Student: The binder covers a patch of strands and adjoining loops on elongation factor 1-beta from Methanoregula boonei.

The target sequence is: MGSVVAILRVMPESPDIDLEKLKKALKDALPGIKDIQEEPIGFGLKALKLAAIVNDAGGETDALEGKLNAVPGVERAEIIEVTLN

The starting design, a 92-residue minibinder, is: SSATMVLTEAGLDALQRVLAAEGIVLGDDGVEILTPVLGAGETPAERRQRLLVERDALIDRVRIELRAADQSDRDMEYILRQLRYRVDKKLQ

In silico complex, binder last:
């Protein structure tokens, strides 16, 4: 049971969400975040792509999405890739 | 890359075609709506109602084209909600 790198995509609730405030709130909710990048998703919209290191103990990946989905300003947070660390 | 994109290349092309046909221009910062044609004798309340009907028709048309471009329903509805938000802001 080792650590994994989870890559997540976070979709803001509206185009008016302050992405810098959102990044801070995400980091506060999940201290394991190592990188956050803004990613254009077309149509002038942006999402956030995060990399986080987590322990691969059962349920931790599901809990990861739940923590991020609870952050104000988040419409949807989902894991898009998991790789062994 | 495709794994992190909500709007596929085909979906973006379809969206741009529909908006251009409706006289709406997409910019990186948002949606620009070309000046709507004013109806003769139309009150401001009547114009607002007409523009809201036109907005709903636009949303329905975009939905059809995004489905034809194989956008997932979940991603499509997110995009439509953002489009509606931007159009509503421009109509105020």
């Amino acid at each position: 049971m080792g650590s994994v790198v989870a890559i997540l995509r976070v979709m803001p609730e509206s185009p008016d969400i302050d992405l810098e405030k959102l990044k801070k709130a995400l980091k506060d909710a999940l201290p394991g975040i190592k990188d956050i990048q803004e990613e254009p998703i077309g149509f002038g919209l942006k999402a956030l792509k995060l990399a986080a290191i987590v322990n691969d103990a059962g349920g931790e990946t599901d809990a990861l999405e739940g923590k991020l989905n609870a952050v104000p300003g988040v419409e949807r947070a989902e894991i898009i890739e998991v790789t062994l660390n | 890359s495709s794994a992190t994109m909500v709007l596929t290349e085909a979906g973006l092309d379809a969206l741009q075609r529909v908006l251009a046909a409706e006289g709406i221009v997409l910019g990186d910062d948002g949606v620009e709506i070309l000046t709507p044609v004013l109806g003769a004798g139309e009150t401001p309340a009547e114009r607002r109602q007409r523009l809201l009907v036109e907005r709903d028709a636009l949303i329905d048309r975009v939905r059809i084209e995004l489905r034809a471009a194989d956008q997932s329903d979940r991603d499509m509805e997110y995009i439509l909600r953002q489009l509606r938000y931007r159009v509503d802001k421009k109509l105020q």

What does that surface offer?

Tutor: The target presents nonpolar side chains at M11, P15, I41, F43 and L45, along with charged ones such as D16, E75, R76 and E78. The binder meets them mostly with its third helix. All the structures and binding effects we discuss come from computation, not measurement.

Student: What happens with Y78I, in the binder's third helix?

Tutor: It underperforms the starting design in silico. Y78 rests against the target's M11 and E75 and hydrogen-bonds to the backbone of P12. Isoleucine has neither the ring nor the hydroxyl, which probably matters, though the variant cannot be placed reliably enough to show new contacts.

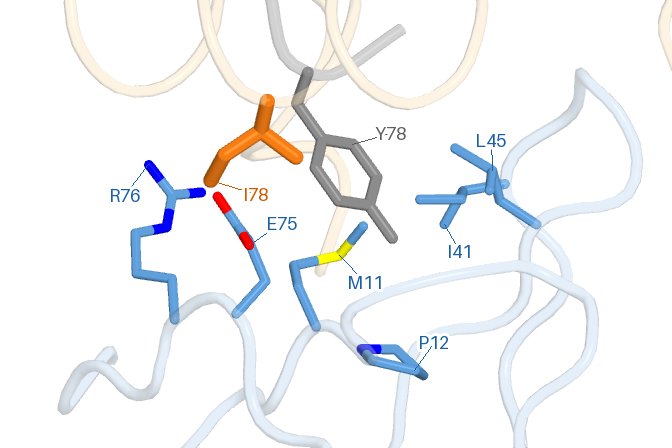
Y78I, with the old side chain in gray, the new one in orange, and target residues M11, P12, I41, L45, E75 and R76 in blue. These views use one predicted model apiece and draw its polar contacts as dashes; a bond that most other predictions lack is treated as absent in the text.

Student: And Q82N, a turn further along?

Tutor: That is expected to be a weaker binder. Q82 hydrogen-bonds to the backbone of the target's E13 and lies against P15 and L45. Asparagine keeps the amide but is a carbon shorter, so it may not reach across this space. Its pose is uncertain.

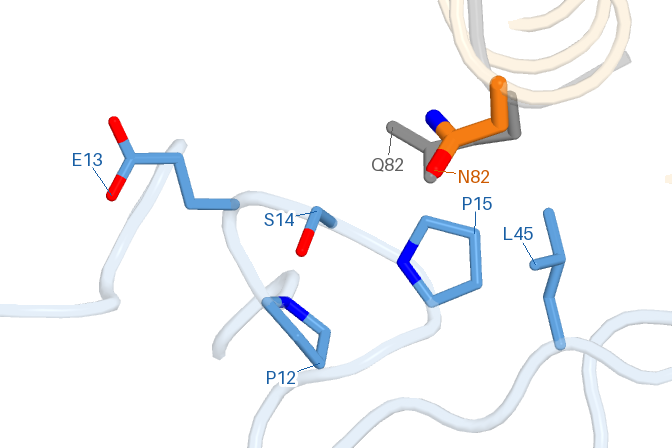
Q82N beside target residues P12, E13, S14, P15 and L45.

Student: What about K89R, near the end of that helix?

Tutor: Predicted binding is about the same, so K89 stays. Either positive side chain forms a salt bridge with the target's D16. Elsewhere, the binder's N-terminus gains contacts with the target's E81 and R9, while some packing against G42 and F43 disappears.

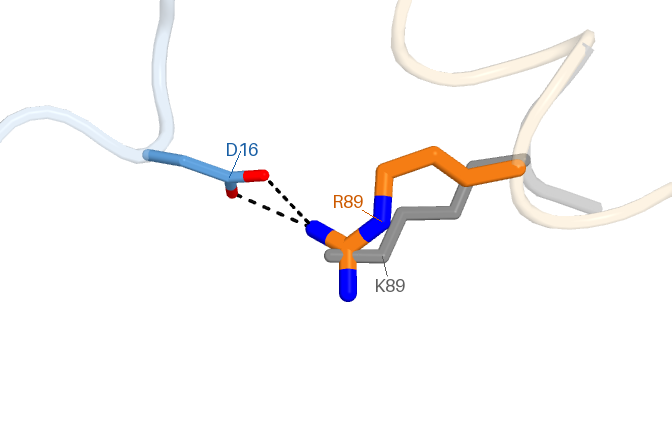
K89R and the target's D16.

Student: The binder's R74 sits near the target's R76, a like charge. How does R74Y fare?

Tutor: It is predicted to bind more weakly. Despite the repulsion, R74 packs against R76 and makes a salt bridge with the target's E78. Tyrosine cannot keep that bridge, which is a plausible cause, but there is no dependable pose to check.

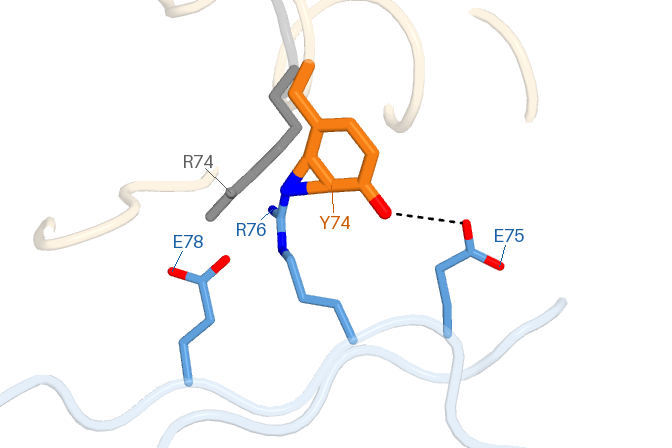
R74Y with target residues E75, R76 and E78.

Student: What does Q82W do?

Tutor: This variant underperforms the starting design in silico. Tryptophan may be too bulky and rigid for the space glutamine occupies by the target's E13, P15 and L45. Where the ring would settle is unresolved.

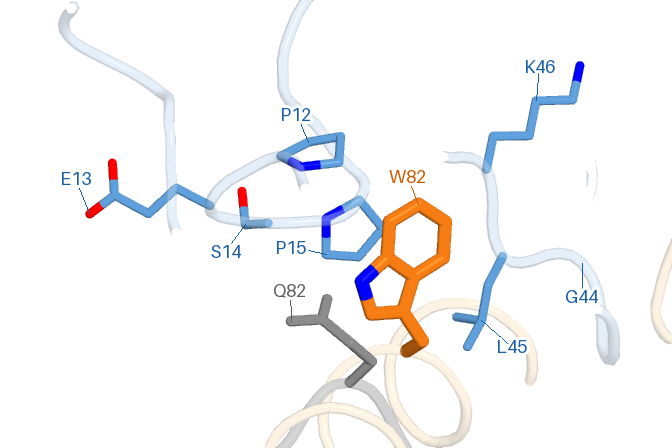
Q82W among target residues including E13, S14, P15, G44 and L45.

Student: And G27H, in the binder's first strand?

Tutor: Weaker binding is predicted. G27 has no persistent contact with the target and the variant's placement is unclear, so contacts don't explain it. Glycine permits backbone shapes that other residues resist, and the binder's fold might need that here.

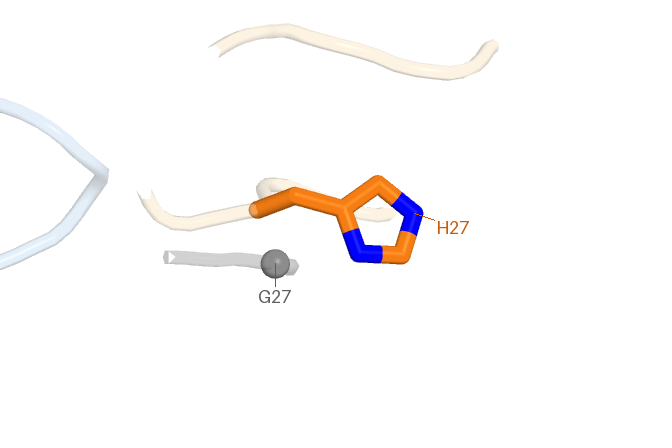
G27H, with no target residue close enough to be drawn.

Student: How about E42R, in a binder loop?

Tutor: It comes out roughly level in silico and isn't kept. E42 makes no lasting contact with the target, so reversing its charge may matter little, although this variant's pose is uncertain.

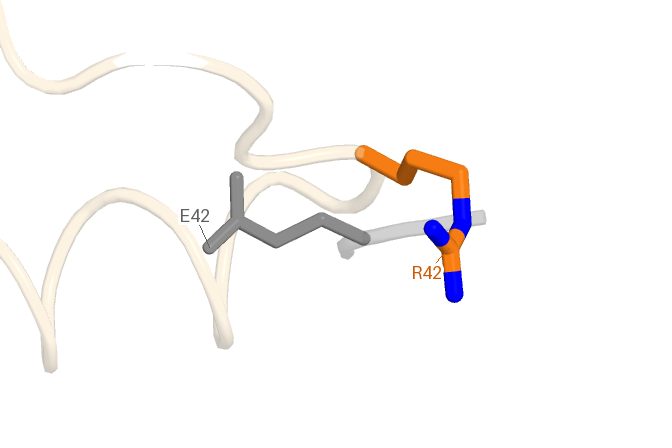
E42R, with the old binder laid onto the new pose and no target residue near enough to draw.

Student: What if E46R, in the second helix, comes together with R86K, in the third?

Tutor: The pair outperforms the starting design in silico and becomes the best design so far. Position 46 has no steady target contact before or after. R86 touched the target's P15 and G44 and hydrogen-bonded to the backbone of F43 and G44, whereas K86 lies against P15, F43 and L45. The binder's L7 also shifts from the target's G42 to I41. Lysine's hydrocarbon stretch may suit that nonpolar patch, but neither mutation can take the credit alone.

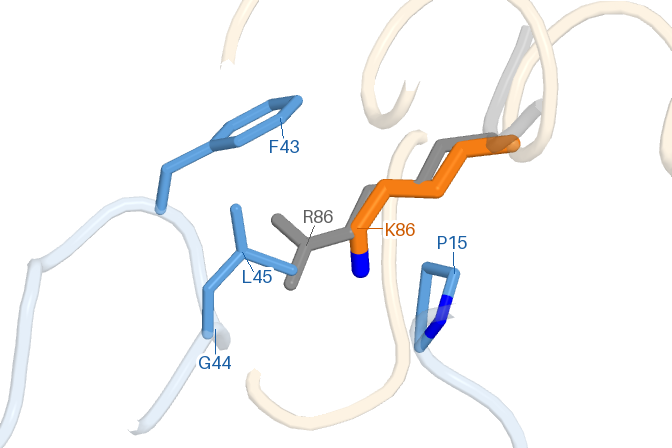
R86K with target residues P15, F43, G44 and L45.

Student: With both carried forward, what does Q82I give?

Tutor: A variant expected to be a weaker binder than the best design so far. Isoleucine cannot make glutamine's hydrogen bond to the target's E13, and its short, branched shape may fit poorly against P15 and L45. No reliable pose is available to confirm that.

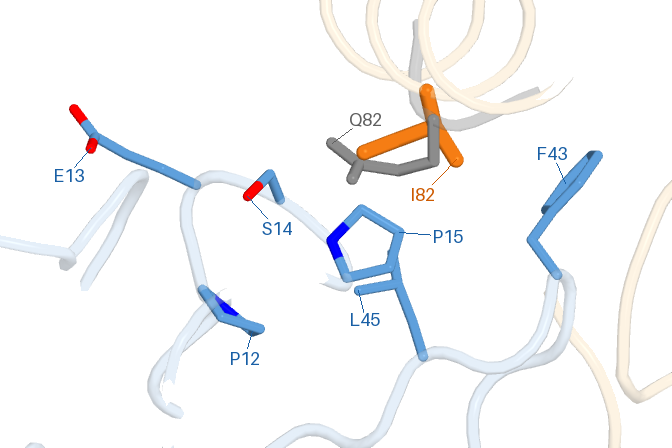
Q82I near target residues P12, E13, S14, P15, F43 and L45.

Student: And Y85H combined with K86R, both in the third helix?

Tutor: Together they underperform in silico, so neither is kept. H85 retains tyrosine's hydrogen bond to the target's D16 and its contact with S14 and P15, but stops packing against D16. R86 regains its hydrogen bonds to the target's backbone while giving up lysine's packing against F43. The binder's L7 and Q82 also lose contact with I41 and P15, respectively, though its S1 picks up the target's E81. The lost packing may be the cost, but this variant cannot separate the mutations.

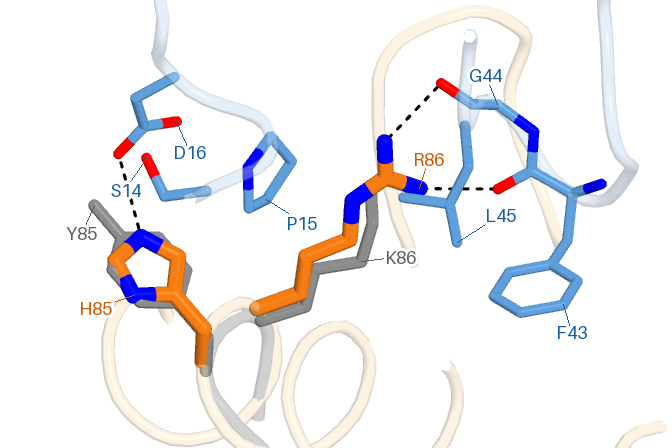
Y85H and K86R with target residues S14, P15, D16, F43, G44 and L45.

Student: What about Q82M?

Tutor: It is predicted to bind slightly more tightly and becomes the best design so far. The hydrogen bond to the target's E13 backbone goes, but methionine nestles against E13, S14, P15, F43 and L45. Like glutamine, it is long, flexible and unbranched near the backbone. Asparagine, isoleucine and tryptophan each lack some of that, so shape seems to count for more than polarity here.

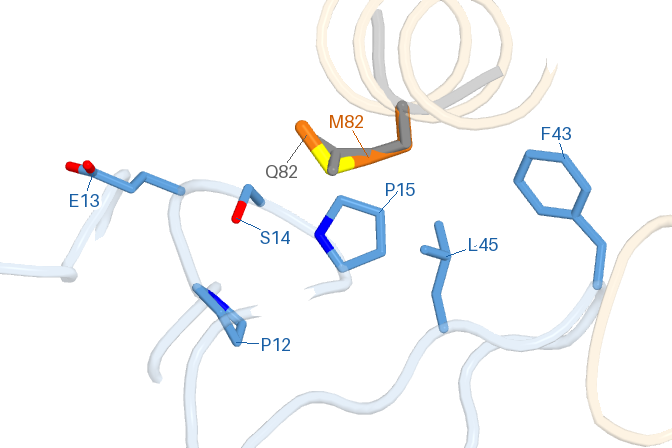
Q82M with target residues P12, E13, S14, P15, F43 and L45.

Student: Building on that, how does L15M do, in the binder's first helix?

Tutor: It is expected to be a stronger binder, and the mutation is carried forward. Both leucine and methionine touch the target's F43. Meanwhile, the binder's M82 loses contact with E13, and its Y85 with S14. Methionine might adapt better to the F43 ring, but the contacts alone don't account for the gain.

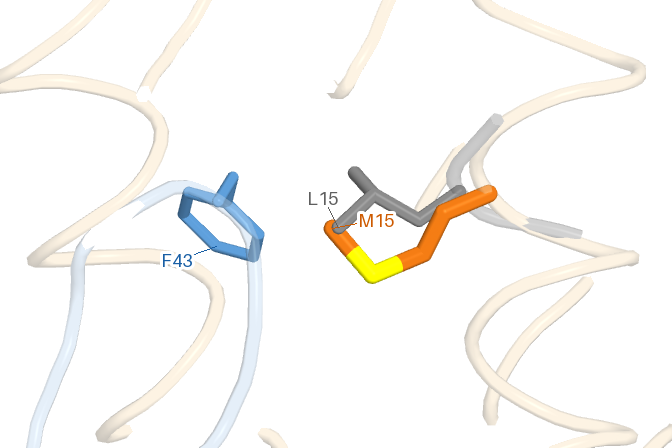
L15M and the target's F43.

Student: What does E42R do in this setting?

Tutor: Computed binding is essentially unchanged, so E42 stays. Neither glutamate nor arginine engages the target steadily from this loop, which fits the indifference to charge.

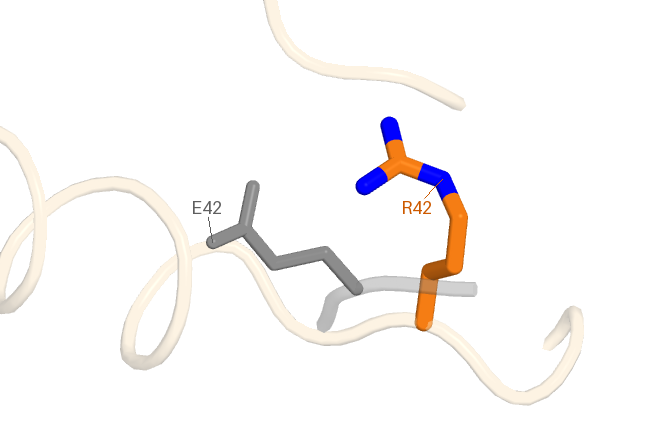
E42R, shown by overlaying the old binder on the new pose, with no target residue within drawing range.

Student: And K86Y?

Tutor: It is on a par with the best design so far in silico, and K86 remains. Tyrosine covers the same target residues as lysine: P15, F43 and L45. That suggests packing matters more than charge here. Other contacts rearrange. For example, a backbone hydrogen bond forms between the binder's G30 and the target's F43, while one between the binder's D28 and the target's G44 is lost.

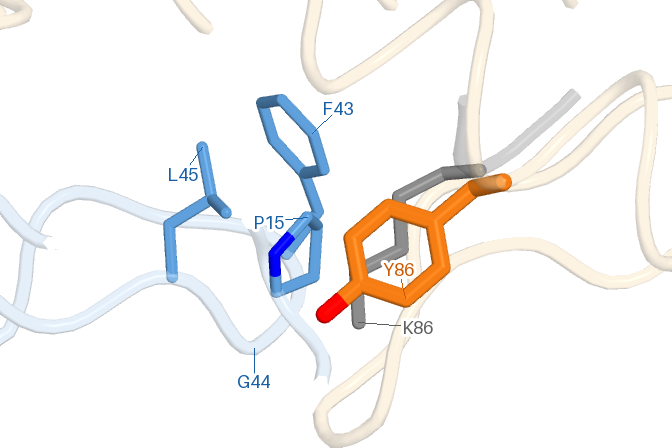
K86Y beside target residues P15, F43, G44 and L45.

Student: What about Y85H by itself?

Tutor: It makes little difference to predicted binding, so Y85 stays. Histidine keeps the contact with the target's P15 and the hydrogen bond to D16, but no longer packs against D16. The binder's K86 loses touch with P15, while its N-terminus gains hydrogen bonds to the target's E81 and R9. This hints that K86R was the costly half of the earlier pair, although the surrounding design has since changed.

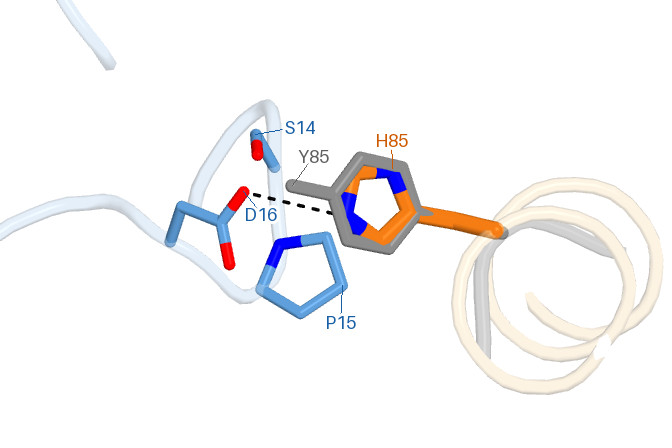
Y85H with target residues S14, P15 and D16.

Student: Which design is best overall?

Tutor: The one carrying L15M, E46R, Q82M and R86K. It is predicted to bind far more tightly than the starting design, with moderate confidence in the modelled interface.

Its sequence is: SSATMVLTEAGLDAMQRVLAAEGIVLGDDGVEILTPVLGAGETPARRRQRLLVERDALIDRVRIELRAADQSDRDMEYILRMLRYKVDKKLQ

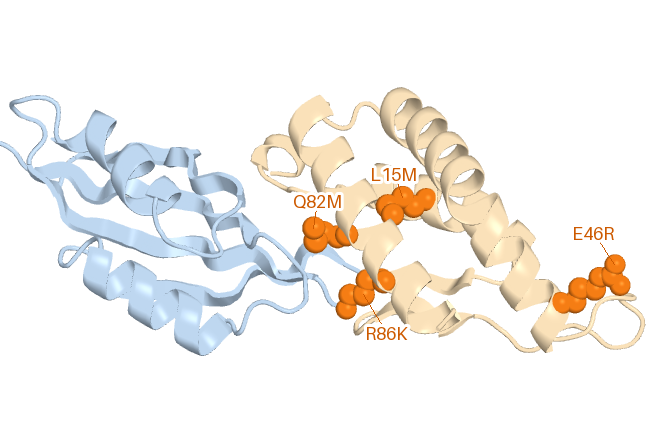
The whole final complex, with the target in pale blue, the binder in pale orange, and the side chains that differ from the start as orange spheres.

Student: So what does this target want from a binder?

Tutor: The predictions favor nonpolar packing around the target's F43, supplied by the binder's L7, M15, L26, V31, I79 and L83, with V6 covering the target's M11 and I41. Against the target's P15 and L45, they favor a long, flexible side chain at binder position 82, with methionine slightly ahead of glutamine. At 86 they favor one that also lies against F43, as lysine and tyrosine both do.

Polar contacts along the third helix complete the modelled interface. The binder's R74, D75 and R81 pair with the target's E78, R76 and E75, respectively. Y78 combines packing with a hydrogen bond to the target's P12 backbone, and tyrosine or histidine at 85 hydrogen-bonds to the target's D16.

The predictions disfavor shorter or bulkier side chains at binder position 82, isoleucine at 78, tyrosine at 74, histidine at 27 and, less certainly, arginine at 86. Reversing the charge at 42, away from the target, brings no predicted benefit.